Client: My target is an Asp23/Gls24 family envelope stress response protein from Calorimonas adulescens. The site is largely helical, with adjoining strands and loops.

Target sequence: MAMAVYTKELGTVEISDDVVAAIAGLVTLEIKGVANMSGGVVDGITEVIGRKNLAKGIKVKSNERDVTIDANIVINYGDSIPEVSDNIQRKIKNDVEKYTGLNVVGVNVHVVGISQPEEAKNQQASREDTLQDVVQTT

Starting 64-residue minibinder: SNIFEFYLDFARDILADAEDGEIELLKEILAELFERFFEREREAGKVDEESEEIRREFIELLNS

Predicted starting complex, target first:
């Protein structure tokens, strides 16, 4: 069952878990400190093509009006994991409830990585010398 | 690298995968979320001409 459902005066409202996941993913884009979302590491494959990992980094489990949201997050180097995670939890709960009418009973944040700053990559010029040596042996 | 381009691409995927009965609800939600985010970034001085072009494309998407 991939649908959340609740009853209003004029009938029922049904919202697919995928729609809820999409909303949560878009909301997470707004949060400072979020480098990316990950669909998880599915046997070493990350959805890097087209930057479409936002919704796939969200899993929704619903029981009627109640939803639980799991978010796989990559956080920027140097940002506070507790602060970013707290902001994610609050904003997802507030916005999903506001726009869908569902009851968000939990938001679980899974920090699956830290984004490396570009500066650290540039300091590894000696590693490029090593790669150059390999190329010459071919 | 423009955050609004990622938003636009994401919205396209959501609408392409949506059931027919969900499309109008999703468009309303996407419009609200995008405009809120765009205006916050505009107030922060983070909106350039490329971003404005993307906003126009987003509006066209929602009206299609």
């Amino acid at each position: 069952m991939a649908m959340a459902v609740y009853t209003k005066e004029l009938g029922t409202v049904e919202i697919s878990d995928d729609v809820v996941a999409a909303i949560a993913g878009l909301v997470t884009l707004e949060i400072k400190g979020v480098a990316n979302m990950s669909g998880g590491v599915v046997d070493g494959i990350t959805e890097v093509i087209g930057r479409k990992n936002l919704a796939k980094g969200i899993k929704v489990k619903s029981n009627e009006r109640d939803v639980t949201i799991d978010a796989n997050i990559v956080i920027n180097y140097g940002d506070s994991i507790p602060e970013v995670s707290d902001n994610i939890q609050r904003k997802i709960k507030n916005d999903v409830e506001k726009y869908t009418g569902l009851n968000v009973v939990g938001v679980n944040v899974h920090v699956v990585g830290i984004s490396q700053p570009e500066e650290a990559k540039n300091q590894q010029a000696s590693r490029e010398d090593t790669l150059q040596d390999v190329v010459q042996t071919t | 690298s423009n955050i609004f381009e990622f938003y636009l691409d994401f919205a396209r995927d959501i609408l392409a995968d949506a059931e027919d009965g969900e499309i109008e609800l999703l468009k309303e939600i996407l419009a609200e979320l995008f405009e809120r985010f765009f205006e916050r970034e505009r107030e922060a001085g983070k909106v350039d001409e490329e971003s404005e072009e993307i906003r126009r494309e987003f509006i066209e998407l929602l009206n299609s």

Consultant: All structures and outcomes here are computed, and none is measured. Each step edits the parent, meaning the best binder so far.

Client: Binder R36 forms salt bridges with target E30 and D95, near target K91. Does R36E make the association less stable?

Consultant: Yes, predicted stability falls, and no reliable pose emerges. An acid probably clashes with the two acids that arginine pairs with.

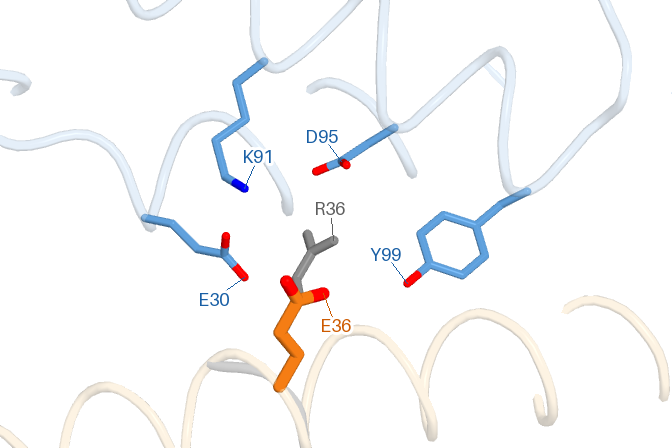
R36E overlaid on the parent's pose, with the old side chain gray, the new orange, and target E30, K91 and D95 blue. Only one of the repeated predictions is pictured each time, with dashes for its possible hydrogen bonds; only those that persist from model to model count as bonds in the text.

Client: Binder F10 rests against target L26 and L54. Does F10L make it stick better?

Consultant: No, predicted binding stays roughly where it was. Leucine touches target L26 and R51, apparently an adequate substitute, but the parent stays.

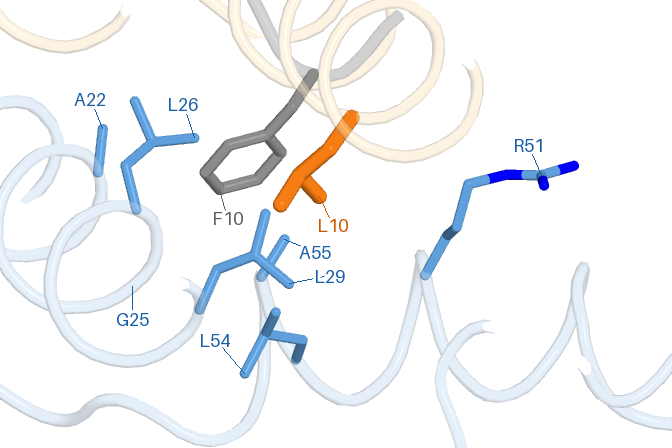
F10L with target L26, R51 and L54.

Client: Binder D9 has no steady partner, E22 hydrogen-bonds to target S16 and touches V19, and binder L33 meets target L26, V27 and Y99. How do D9R, E22M and L33F look together?

Consultant: Poor; predicted binding deteriorates, and the pose is uncertain. Losing the hydrogen bond may matter, but the edits cannot be separated.

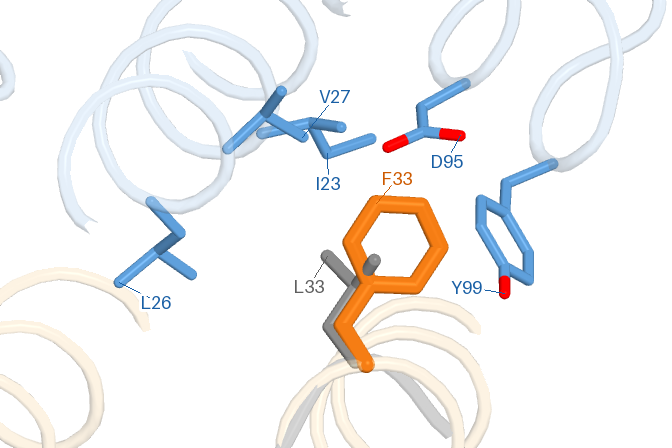
L33F overlaid on the parent's pose, with target L26, V27 and Y99.

Client: Back to the arginine bridging target E30 and D95: does R36A destabilize the complex?

Consultant: Yes, the modelled association is less stable, with no dependable pose. Simply removing the charge hurts, suggesting that this acidic patch needs a positive partner.

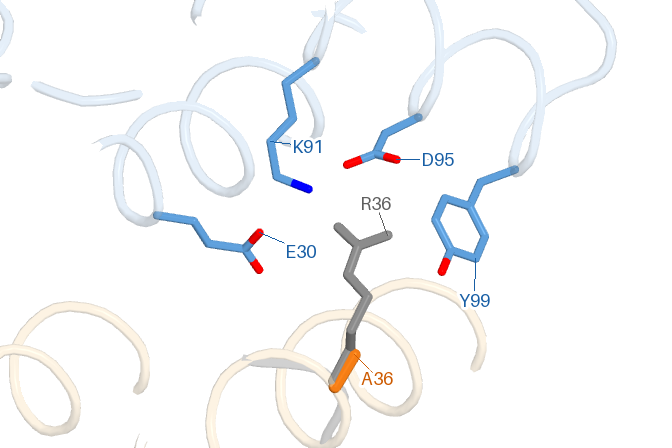
R36A overlaid on the parent's pose, with target E30 and D95.

Client: Binder I3 lacks a steady contact, while F10 and L33 both touch target L26. Do I3D, F10W and L33E improve binding?

Consultant: No, predicted binding worsens and placement is unclear. Glutamate near the target's acids is one suspect, though no edit is isolated.

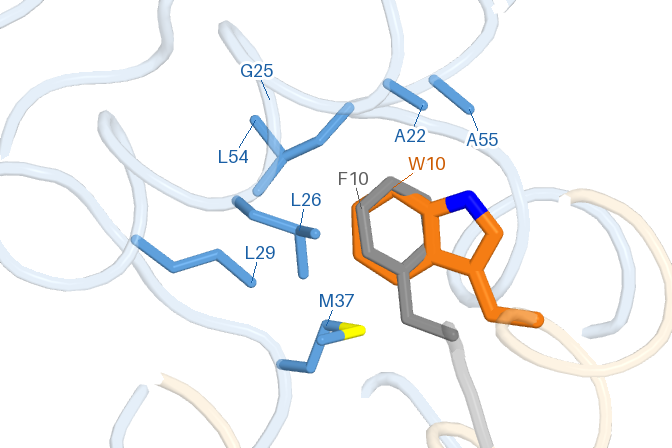
F10W with target L26, L29 and L54.

Client: How does L33Y look, replacing the leucine against target L26, V27 and Y99?

Consultant: Unremarkable, with predicted binding about unchanged. Tyrosine keeps those contacts, reaches target E30 and hydrogen-bonds to D95. Binder R36 loses its bridge to that aspartate, perhaps cancelling the gain.

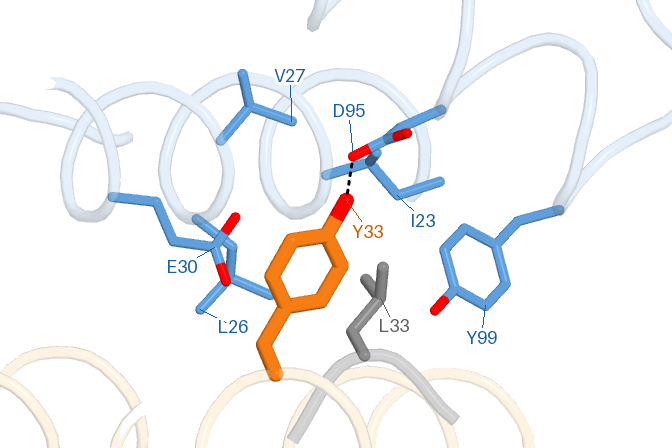
L33Y with target L26, E30, D95 and Y99.

Client: Does L33R, at that same hydrophobic contact, weaken the association?

Consultant: No, it is predicted to be far more stable, and this becomes the parent. R33 lies along target L26 and Y99, hydrogen-bonds to Y99, and forms salt bridges with E30 and D95. Arginine seems to suit both surfaces: its carbon stem covers hydrophobic side chains while its charged tip reaches the acids. Binder R36 gives up its bridge to target E30.

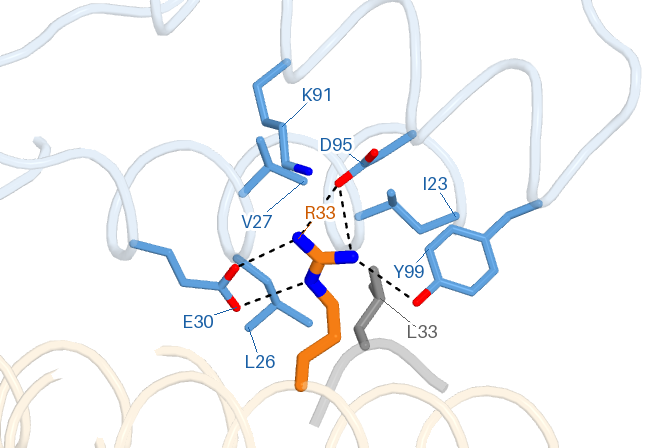
L33R with target L26, E30, D95 and Y99.

Client: Binder I29 nestles against target I23 and Y99. Does I29V bind better?

Consultant: No, predicted binding is far worse. Valine keeps both partners, so the contacts hardly explain the size of the loss. Being one carbon smaller, it may fill the space less well.

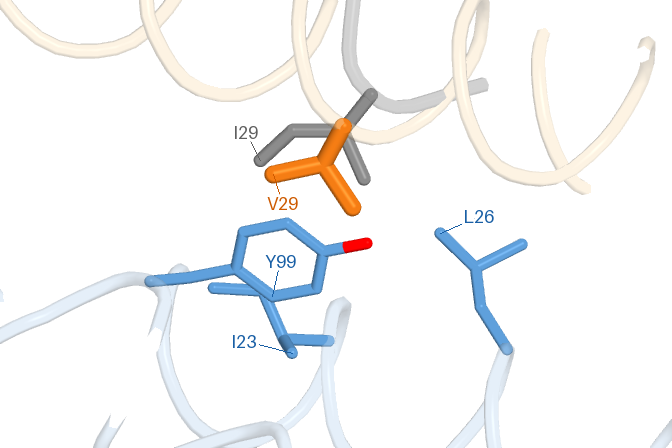
I29V with target I23, L26 and Y99.

Client: Binder L30 leans on target L26. How does L30M look?

Consultant: Promising: predicted binding improves, and the edit is carried forward. Methionine only grazes target L26. Its flexibility may ease the fit, but the contacts give no clear reason.

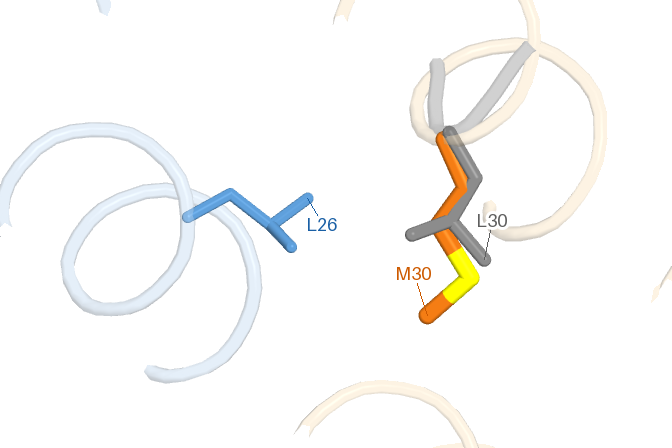
L30M with target L26.

Client: Binder R33 bridges target E30 and D95 and hydrogen-bonds to Y99. Does the reversal, R33L, cost stability?

Consultant: Yes, the predicted loss is large. Leucine touches target L26, V27 and Y99 but cannot make those polar bonds, suggesting that hydrophobic cover is only part of this position's job.

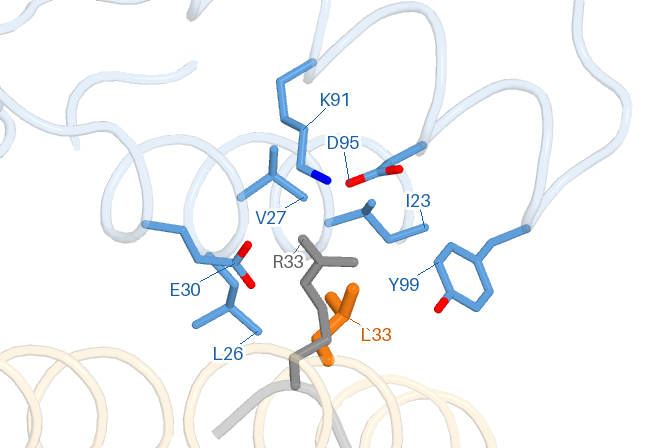
R33L with target V27, E30, D95 and Y99.

Client: Binder Y7 touches target L26 and L29 and hydrogen-bonds to E30. Binder I14 meets target A22, and binder L25 has no steady partner. Do Y7D, I14V and L25I help?

Consultant: No, computed binding is far worse, without a trustworthy pose. Swapping a ring for an acid beside target E30 could be responsible, but the other edits may contribute.

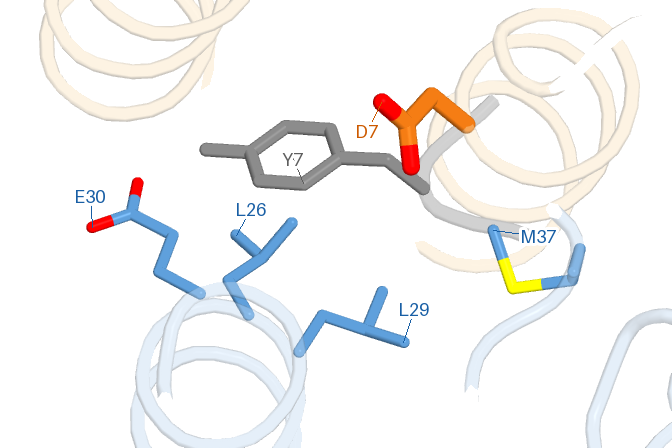
Y7D with target L26, L29 and E30.

Client: Binder F37 lies against target E30. How does F37Q look?

Consultant: Poor; predicted binding deteriorates sharply. Glutamine makes no lasting contact, the binder shifts, and its R40 loses a hydrogen bond to the backbone of target E30. The ring probably braces this end of the binder's second helix.

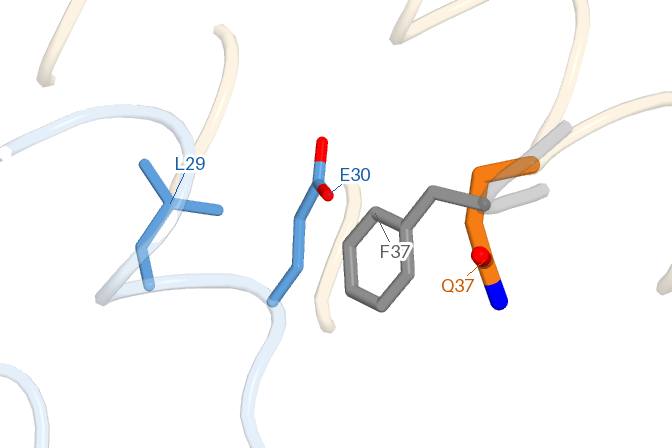
F37Q with target L29 and E30.

Client: Does R33E, replacing the arginine paired with target E30 and D95, make the association less stable?

Consultant: Yes, far less in the prediction. Glutamate still hydrogen-bonds to target Y99, but sits close to both acids, so repulsion likely replaces attraction.

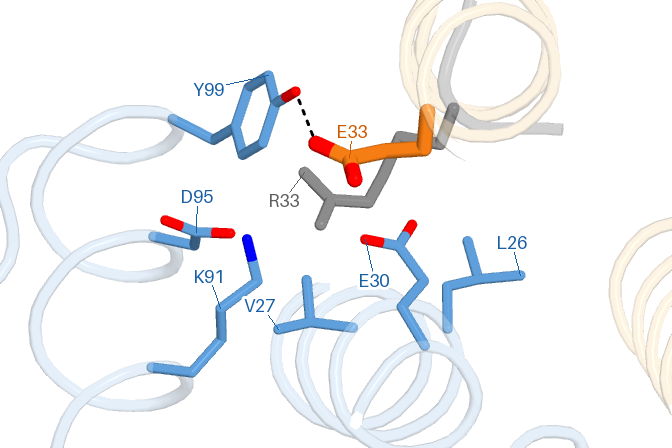
R33E with target E30, D95 and Y99.

Client: Binder I29 contacts target I23 and Y99, binder E32 brushes that tyrosine, and binder F37 meets target E30. Do I29L, E32L and F37Y tighten binding?

Consultant: No, it is predicted to be much worse. Binder L29 keeps its partners and adds target L26, binder L32 has no steady contact, and Y37 stays on target E30. Binder R33 stops packing against that glutamate, but no single cause is clear.

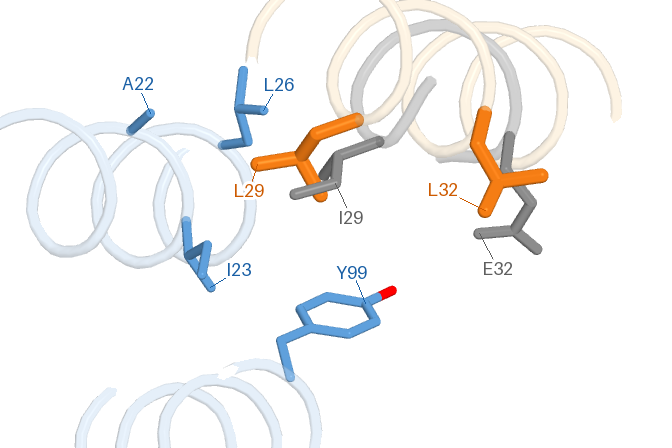
I29L and E32L with target I23, L26 and Y99.

Client: How does Y7M look, given that the tyrosine covers target L26 and L29 and hydrogen-bonds to E30?

Consultant: Poor; modelled binding weakens. Methionine touches the same residues without the hydrogen bond, which suggests that the hydroxyl is useful.

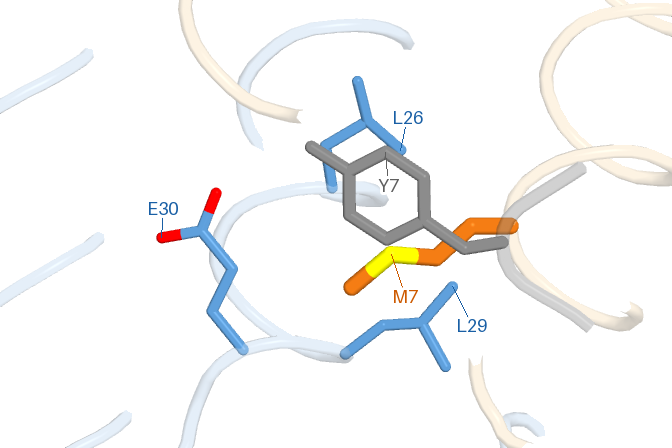
Y7M with target L26, L29 and E30.

Client: The binder's own L26 just skims target V19 and A22. Does L26R destabilize the complex?

Consultant: Yes, predicted stability drops greatly. Arginine only brushes target S16, D18 and V19, forming no salt bridge. A poorly accommodated charge is possible, though the contacts leave this unexplained.

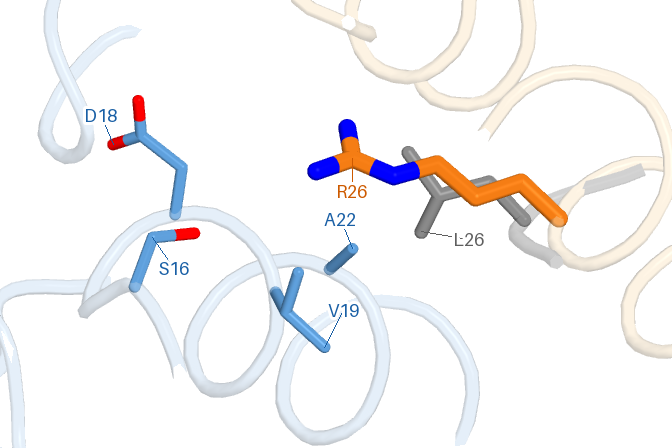
L26R with target S16, D18, V19 and A22.

Client: Binder I3 lightly touches target L29, V34 and A35, binder F6 meets target N36 and L54, and binder I14 sits on target A22. Do I3R, F6N and I14V make it stick better?

Consultant: Yes, predicted binding improves, and all three join the parent. R3 hydrogen-bonds to the backbone of target L29, E30 and I31. N6 bonds to the backbone of target A35 and touches N36. V14 meets target A22 and K56, and binder D17 gains a salt bridge to that lysine. The backbone bonds plausibly anchor the first helix, but credit belongs to the group.

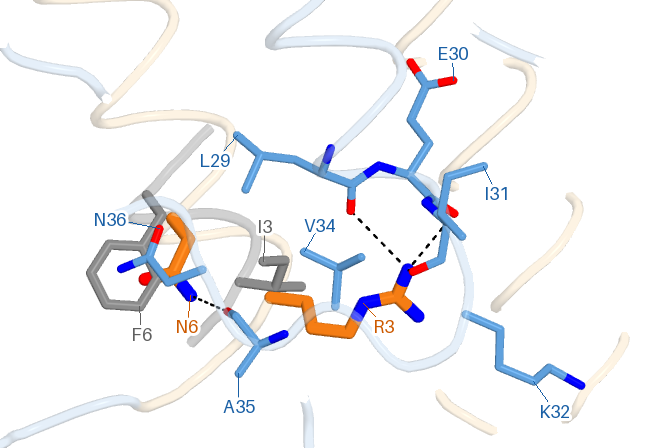
I3R and F6N with target L29, E30, I31, A35 and N36.

Client: Binder R36 now has no steady target contact. How does R36P look?

Consultant: Unremarkable, with predicted binding about the same, so the parent stays. Proline also finds no partner. Binder R33 now serves the target's acids, which probably explains why this once sensitive position tolerates even a residue that tends to disrupt helices.

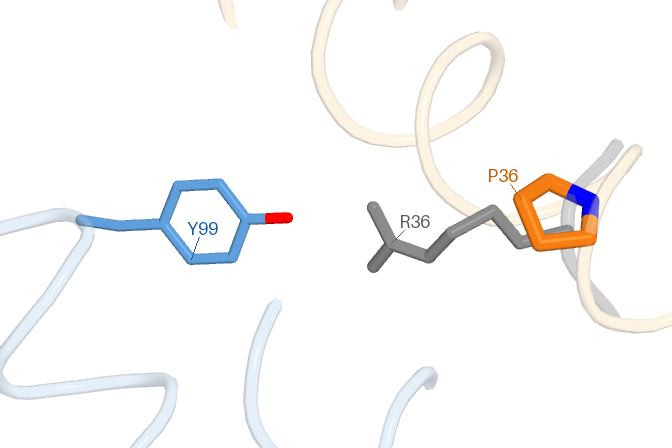
R36P with target Y99.

Client: Binder D17 pairs with target K56. Does D17G make the association less stable?

Consultant: No, computed stability is about the same, and the parent keeps D17. Glycine loses the salt bridge, suggesting that it adds little, as is common for charge pairs exposed to water.

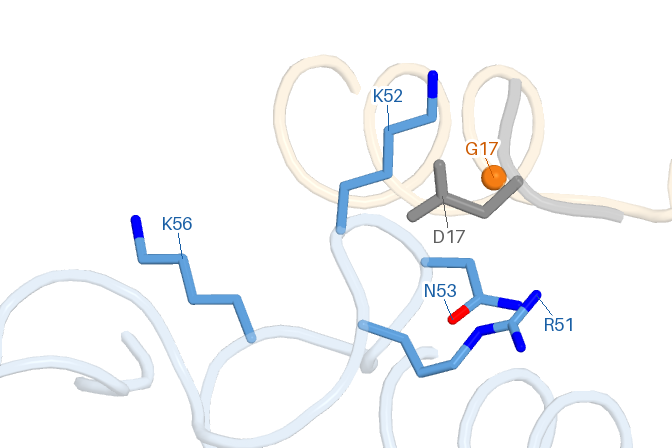
D17G with target N53 and K56.

Client: Which design is best overall?

Consultant: The one carrying I3R, F6N, I14V, L30M and L33R. It is predicted to bind far better than the start, with a confidently modelled interface.

Final sequence: SNRFENYLDFARDVLADAEDGEIELLKEIMAERFERFFEREREAGKVDEESEEIRREFIELLNS

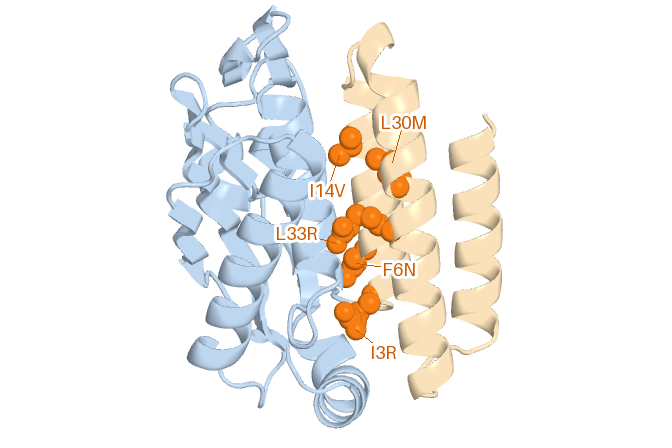
The final complex, with the target pale blue, the binder pale orange and the changed side chains as orange spheres.

Client: What does this target want from a binder?

Consultant: Above all, the predictions favor arginine at binder position 33, lying across target L26 and Y99 to reach E30 and D95. Around it they favor hydrophobic support: isoleucine at 29 against target I23 and Y99, methionine at 30 against target L26, and phenylalanine at 37 against target E30.

On the binder's first helix, they favor tyrosine at 7 for both packing and hydrogen bonding, and a hydrophobic residue at 10, where leucine matches phenylalanine in the starting design. Backbone-binding R3 and N6 are favored as a set with V14. Binder D17 appears dispensable, as does R36 in the final design.

The predictions argue against an acid facing the target's acidic patch, a smaller side chain at binder position 29, glutamine at 37 and arginine at 26. Even a conservative edit that keeps its partners can carry a large predicted cost.